# Nanobody substitutions against a bacterial WGR domain-containing protein

The nanobody covered a patch of β-strands and adjoining loops on a bacterial WGR domain-containing protein, a surface mixing hydrophobic and charged side chains. All structures were computed rather than measured, so every effect on binding is a prediction.

Target sequence: MFDLLTIALEAHSEELNRHRRYEVSVGRDLLGDWVVWVHYGRVGTPLRELRLVSPDLEEARTVVQDRLRRRLSAPKRIGCRYTLRQLNTPNGMQLSEWVSPTMMADLV

Starting nanobody: EVQLVESGGGLVQPGGSLRLSCAASGFSFSSYHIIGWVRRAPGKGEELVARVFTKSGKTSYADSVKGRFTISADISKNTAYLQMNSLRVEDTAVYYCAKESEGLVGGLEGIDYWGQGTLVTVSS

Computed backbone of the complex, before any changes:
Amino acid sequence: MFDLLTIALEAHSEELNRHRRYEVSVGRDLLGDWVVWVHYGRVGTPLRELRLVSPDLEEARTVVQDRLRRRLSAPKRIGCRYTLRQLNTPNGMQLSEWVSPTMMADLV
Amino acid sequence: EVQLVESGGGLVQPGGSLRLSCAASGFSFSSYHIIGWVRRAPGKGEELVARVFTKSGKTSYADSVKGRFTISADISKNTAYLQMNSLRVEDTAVYYCAKESEGLVGGLEGIDYWGQGTLVTVSS
């Protein structure tokens, strides 16, 4: 069992009754492949889940970056922005290799 | 209705070889899917030993079998294979072909479909 890099975002608007969570986790499984987990949906309900497996680090990085980048368009799409709620960076992983400093600043 | 049908198990001496087959139906190997082999040895839990990404043919292995086992996929026959070489007594197990989830259900329960299993016995 290994620790996962975890980036958990939430977007809230009382006016629009929007309370959304978007959590991305990434790490290596027991076969040494990269696994990206995405948990998302309305806060307070069972979240939907996607599991993506790739043997290629660059493909996994691209998936994480694309998923997070799409959250930056939330104000136009859903009327509220995602902000960071939880971050876990395990030993041996560097956050900057998965999320650019510019993107992280936009999520804080 | 996804189905996975294994064959090729049997009794073999240490150092020997076996080739397992997993004939798949209900989905096509020409699309993105993940097939693995999971084994359950007496007194031990389940171990995913090999994985193939059916469209690309890329593979991954557990450390316990690296260099000895080779997984492959034949798109035209919609069949995956596990070539097991240099077999050891500790490889004795029921081997299951498994299709991994591509979009729902996380964690260690990420296997959607299982075959019925084929017994491999390596006698000392």
């Amino acid at each position: 069992m290994f620790d996962l890099l975890t980036i958990a975002l939430e977007a809230h608007s009382e006016e629009l009754n929007r309370h959304r969570r978007y959590e991305v986790s990434v790490g290596r499984d027991l076969l040494g492949d990269w696994v990206v987990w995405v948990h998302y949906g309305r806060v307070g309900t069972p979240l939907r889940e996607l599991r993506l497996v790739s043997p290629d680090l660059e493909e996994a990085r691209t998936v994480v970056q694309d998923r997070l980048r799409r959250r930056l368009s939330a104000p136009k799409r859903i009327g509220c922005r995602y902000t960071l709620r939880q971050l876990n960076t395990p030993n041996g992983m560097q956050l900057s290799e998965w999320v650019s400093p510019t993107m992280m600043a936009d999520l804080v | 209705e996804v189905q996975l049908v294994e064959s090729g198990g049997g009794l073999v001496q240490p150092g020997g070889s076996l080739r397992l087959s997993c004939a798949a139906s209900g989905f096509s190997f020409s699309s993105y899917h993940i097939i693995g082999w999971v084994r359950r040895a007496p007194g031990k839990g389940e171990e995913l030993v090999a994985r193939v990404f059916t469209k690309s043919g890329k593979t991954s292995y557990a450390d316990s079998v690296k260099g000895r086992f080779t997984i492959s996929a034949d798109i035209s026959k919609n069949t995956a294979y596990l070539q097991m070489n240099s077999l050891r007594v500790e490889d004795t197990a029921v081997y299951y072909c498994a299709k991994e989830s591509e979009g729902l259900v996380g964690g260690l329960e990420g296997i959607d479909y299982w075959g019925q299993g084929t017994l491999v016995t390596v006698s000392s």

Numbering is sequential along each chain, not an antibody scheme. Initially, binder R51 formed salt bridges with target D29 and D33, while binder E100 paired with the target's own R51. Binder I34 and F53 lay against target V53, and binder L48 and S60 against target L31. Each design was made from the current lead, the best sequence up to that point.

## K58->R and G106->D

The predicted affinity of the K58->R, G106->D design came out behind that of the starting nanobody. Binder K58 in CDR2 had rested on target P55, and G106 in CDR3 had grazed target E49. The variant could not be placed reliably. An aspartate near E49 may have been repelled, but neither substitution was tested alone.

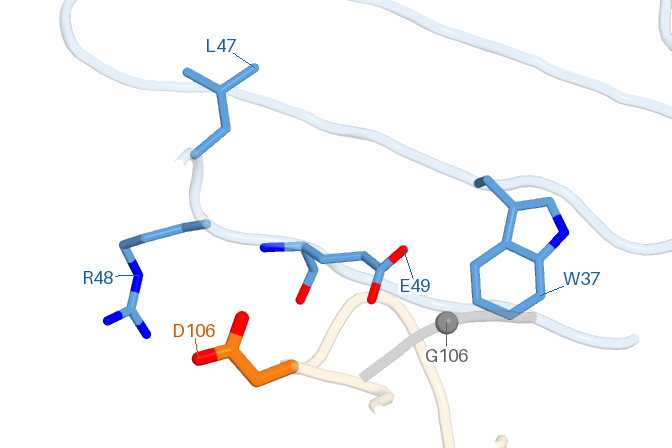
G106->D overlaid on the earlier pose, with the old residue gray, the new one orange, and target W37, L47, R48 and E49 blue. These views use one predicted model apiece and draw its polar contacts as dashes; the discussion ignores those that don't recur across predictions.

## E100->I

The computed effect of E100->I was strongly unfavorable for binding. Isoleucine cannot keep this CDR3 glutamate's salt bridge to target R51, which may explain why no dependable complex emerged.

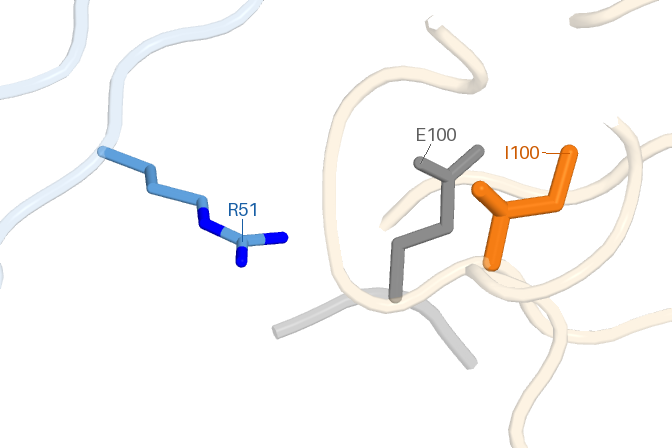
E100->I with target R51.

## Y32->S

Introducing Y32->S increased predicted affinity, and this design became the current lead. The CDR1 tyrosine had hydrogen-bonded to the backbone of target V53, whereas serine made no persistent contact. That bond was apparently dispensable, though the contacts did not explain the gain.

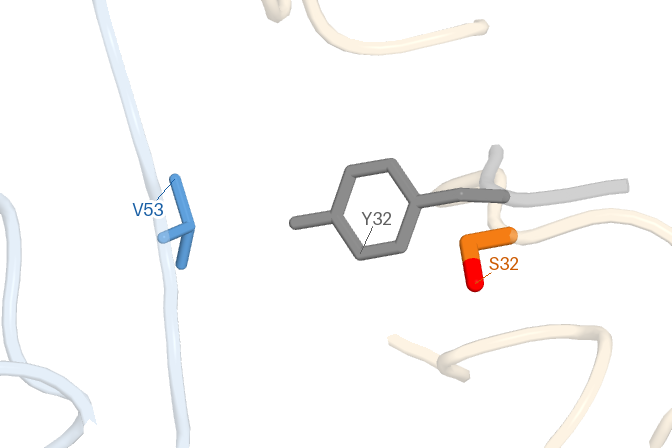
Y32->S with target V53.

## I34->E and L104->D

Together, I34->E and L104->D were predicted to weaken binding greatly. Binder I34 had lain against target V53, and binder L104 against target L50. The variant's binding mode was uncertain. Burying carboxylates against hydrophobic side chains was probably costly, although either substitution could have dominated.

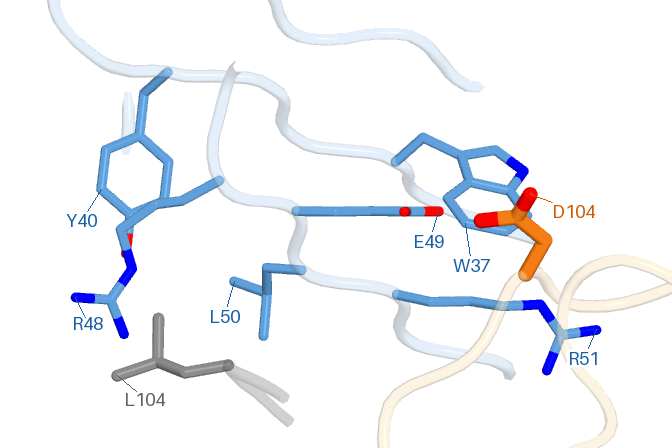
L104->D overlaid on the earlier pose, with target W37, Y40 and R48 through R51.

## H33->N and E102->N

The H33->N, E102->N design was modelled as a better binder than the current lead and replaced it. Binder position 33 had no lasting target contact before or after. Binder E102 had only brushed target R51, whereas N102 hydrogen-bonded to the backbone of target V53.

Elsewhere in CDR3, V105 gained packing and a backbone-to-backbone hydrogen bond with target E49, and the G110 backbone gained a hydrogen bond to target R51. An amide can donate hydrogen bonds where a carboxylate cannot, which may have helped seat the loop along the strand, but the credit belonged to the pair.

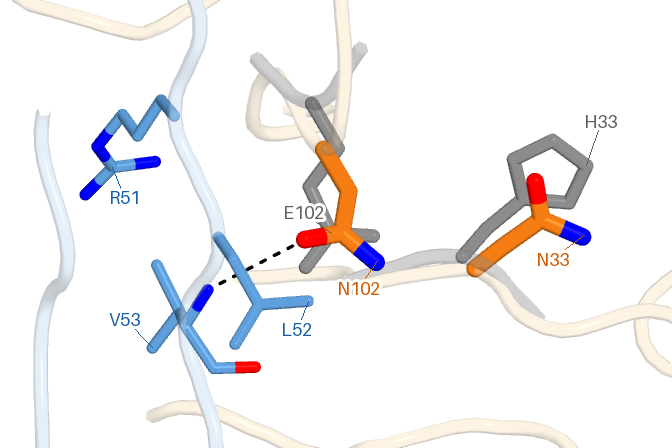
E102->N and H33->N with target R51, L52 and V53.

## V105->P

V105->P was a predicted regression from the current lead. Binder V105 had nestled against target E49, L50 and R51 and bonded to the E49 backbone. Proline only skimmed E49, and binder G110 lost its bond to target R51. Lacking a backbone NH, proline was probably ill suited to this strand-like pairing.

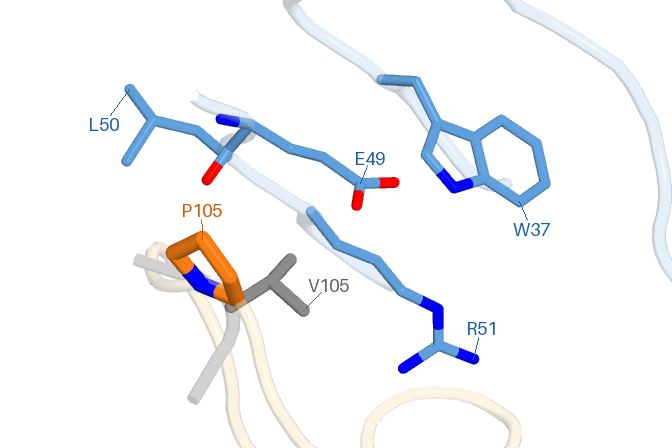
V105->P with target W37, E49, L50 and R51.

## E100->W

In predicted affinity, E100->W came out far behind the current lead. Tryptophan removed the charge that had paired with target R51, and the nanobody had no well-defined placement. Since isoleucine had fared similarly, the missing salt bridge was a likelier cause than bulk alone.

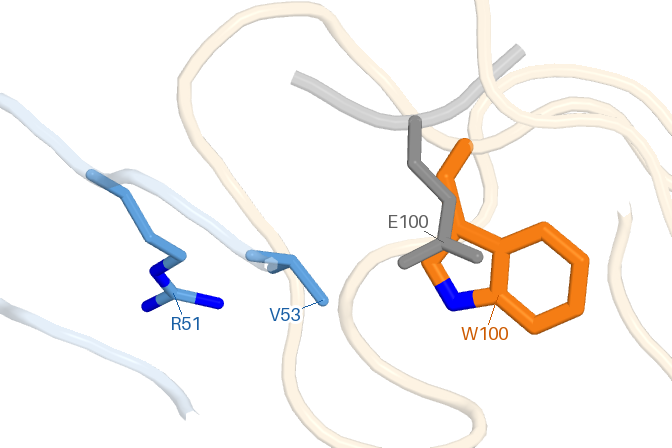
E100->W with target R51 and V53.

## F53->I

The modelled effect of F53->I on binding was highly unfavorable. This CDR2 ring had spanned target D33, V53, S54 and P55, and the variant gave no trustworthy complex. Isoleucine is also hydrophobic, but presumably could not cover the same breadth of surface.

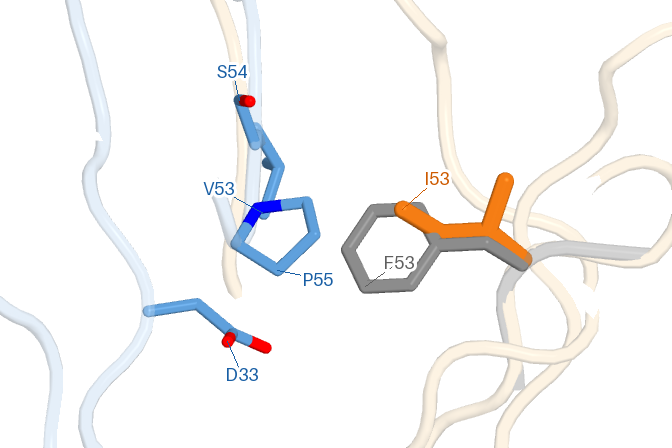
F53->I overlaid on the earlier pose, with target D33, V53, S54 and P55.

## R51->L and G110->Q

Introducing R51->L and G110->Q sharply decreased the binder's predicted affinity. Binder R51 had paired with target D29 and D33 and leaned on target L31 and V53, while the binder's G110 backbone had bonded to target R51. No reliable arrangement was found. Leucine removed a close approach between the two R51 charges, but the lost salt bridges plausibly mattered more, and glutamine may have contributed.

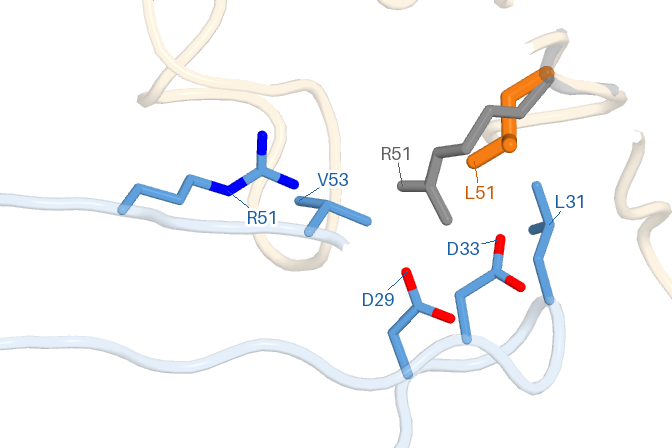
Binder R51->L overlaid on the earlier pose, with target D29, L31, D33, R51 and V53.

## S32->P and N102->D

S32->P with N102->D was predicted to weaken binding severely. Binder position 32 still made no steady contact, and D102 lacked asparagine's bond to the target V53 backbone. Binder G103 lost its backbone pairing with target R51, and binder V105 lost both pairing and packing with target E49. Removing the amide may have loosened CDR3, though proline could also have distorted CDR1.

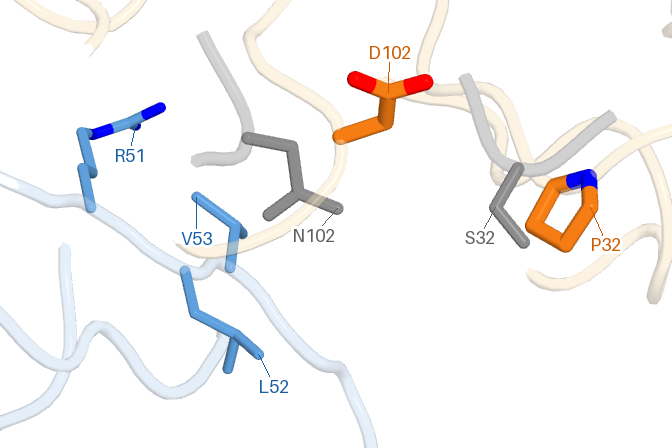
N102->D and S32->P with target R51, L52 and V53.

## F53->L

The F53->L design was expected to be a much worse binder than the current lead. Without the ring that had covered target D33, V53, S54 and P55, its position was unresolved. Like isoleucine, leucine suggested that this site needed a broad, flat side chain as well as hydrophobicity.

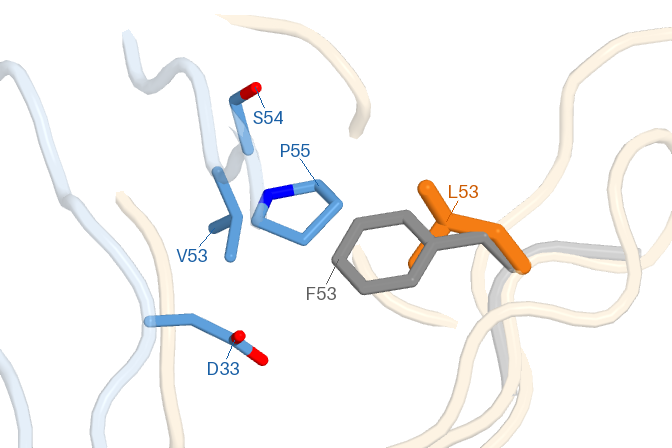
F53->L overlaid on the earlier pose, with target D33, V53, S54 and P55.

## V105->Y

V105->Y was a computed step back from the current lead. Tyrosine held none of valine's contacts with target E49, L50 and R51, and neighbouring binder L104 came off target L50. The ring may have been too large for the loop to lie close.

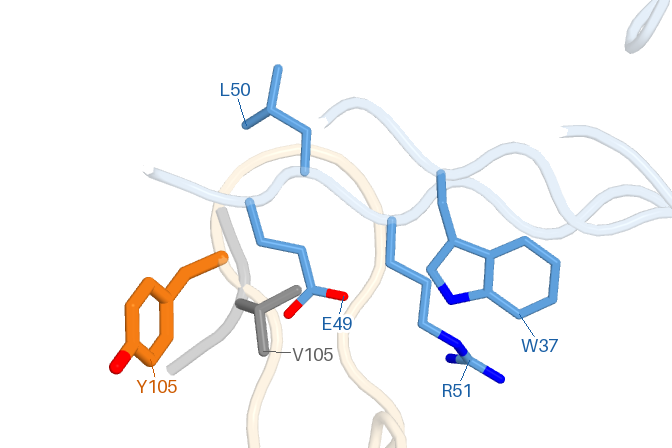
V105->Y with target W37, E49, L50 and R51.

## F53->L and G103->Q

The predicted affinity of the F53->L, G103->Q design fell far behind the current lead's. Binder F53 had covered the patch around target V53, and binder G103 had paired with the target R51 backbone. The variant had no convincing placement. Because F53->L alone had already been very damaging, the effect of glutamine remained unknown.

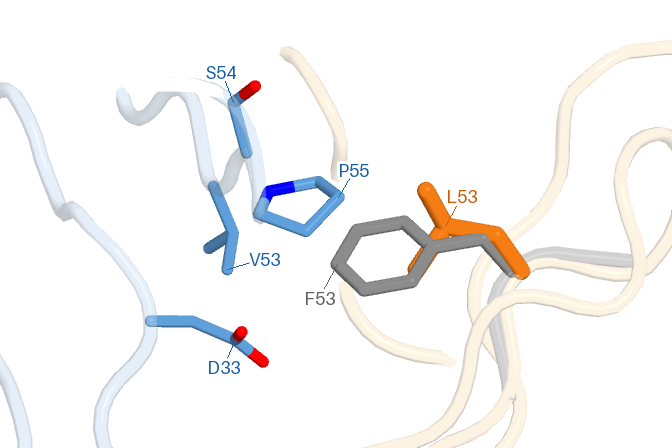
F53->L from the paired design, overlaid on the earlier pose with target D33, V53, S54 and P55.

## L104->M

The predicted effect of L104->M was favorable for binding, making this the current lead. Leucine had rested on target L50, and methionine kept that contact while also reaching target R48. Its longer, flexible chain probably fitted across both residues while remaining nonpolar.

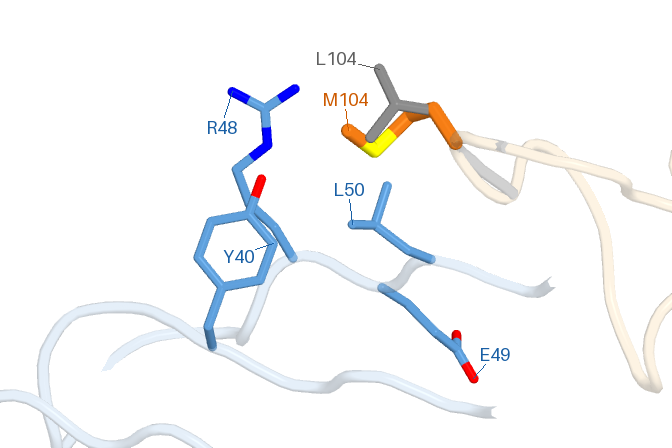
L104->M with target Y40, R48, E49 and L50.

## R51->G and M104->Q

Introducing R51->G and M104->Q into the binder greatly decreased its computed affinity. Glycine removed the side chain bridging to target D29 and D33, glutamine put a polar group where methionine had met target R48 and L50, and the modelled complex was unreliable. The result fitted a need for the arginine without isolating it.

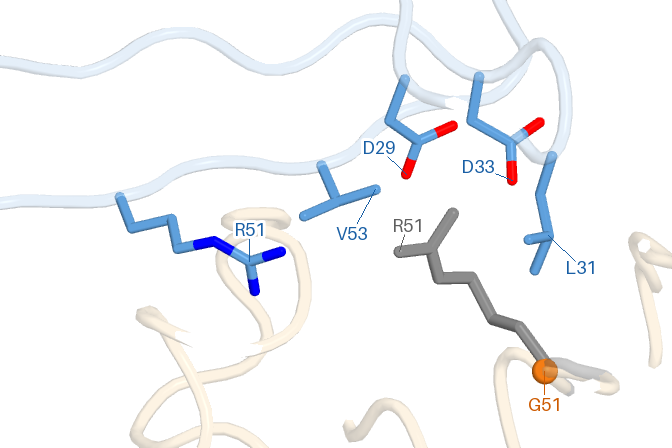
Binder R51->G overlaid on the earlier pose, with target D29, L31, D33, R51 and V53.

## V105->K and G110->E

V105->K with G110->E was predicted to weaken binding. Binder K105 kept the backbone bond to target E49 but lost valine's packing. Binder E110 lay against target W37 and R51 in place of glycine's backbone bond, and binder S101 stopped packing against target R51. The new contacts seemingly did not repay the losses.

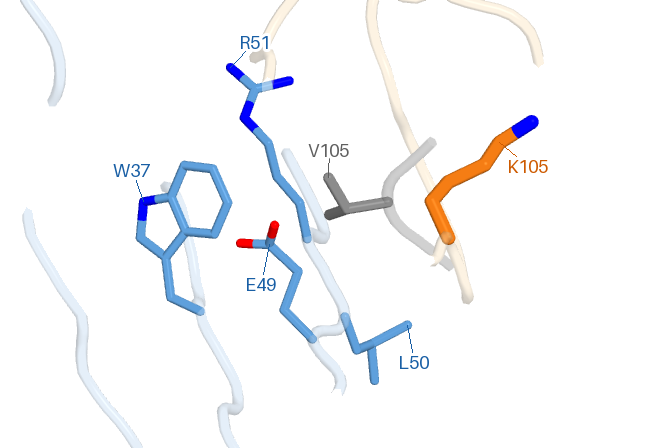
V105->K with target W37, E49, L50 and R51.

## V105->Q

The V105->Q design was modelled as a far worse binder than the current lead. Valine's packing and backbone bond to target E49 gave way to a glancing contact with target L50. Binder S101 lost its packing against target R51, although binder K58 gained contact with target P55. A longer, polar side chain apparently fitted poorly here.

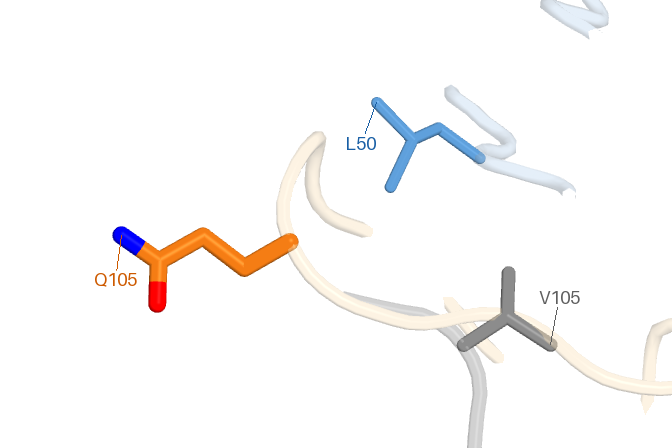
V105->Q with target L50, the earlier binder overlaid on the new pose.

## The resulting nanobody

The best design overall carried Y32->S, H33->N, E102->N and L104->M. It was predicted to bind far better than the starting nanobody, with a confidently modelled interface.

Final sequence: EVQLVESGGGLVQPGGSLRLSCAASGFSFSSSNIIGWVRRAPGKGEELVARVFTKSGKTSYADSVKGRFTISADISKNTAYLQMNSLRVEDTAVYYCAKESNGMVGGLEGIDYWGQGTLVTVSS

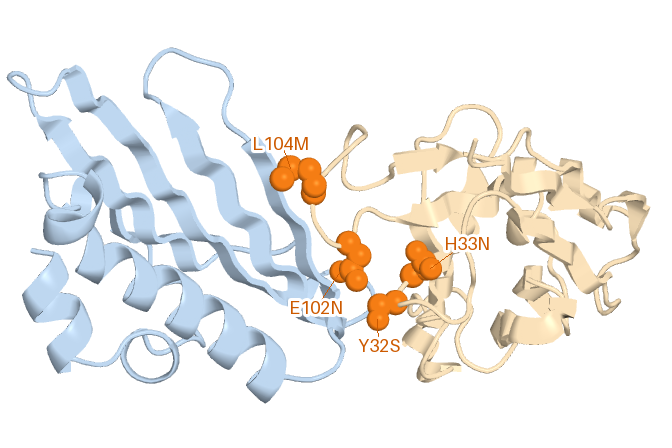
The whole final complex, with the target pale blue, the binder pale orange and side chains that differ from the start as orange spheres.

## What this target wants from a binder

The predictions favored an aromatic ring at binder position 53, over target V53 to P55, and an acid at binder position 100, facing target R51. They also favored arginine at binder position 51, opposite target D29 and D33, though it was only replaced in paired designs. Binder I34 and L48 supplied hydrophobic contacts, and binder S60 a hydrogen bond to target D33.

In CDR3, the models preferred a loop hydrogen-bonded along the target strand from E49 to V53. That loop had an amide at 102, glycines at 103 and 110, a flexible nonpolar side chain at 104 and compact valine at 105. Of these, only 104 and 105 were tested singly.

The predictions argued against aliphatic replacements for binder F53, hydrophobic replacements for E100, and proline, bulky or long polar residues at 105. Paired designs also cautioned against acids at binder positions 34, 102, 104 and 106.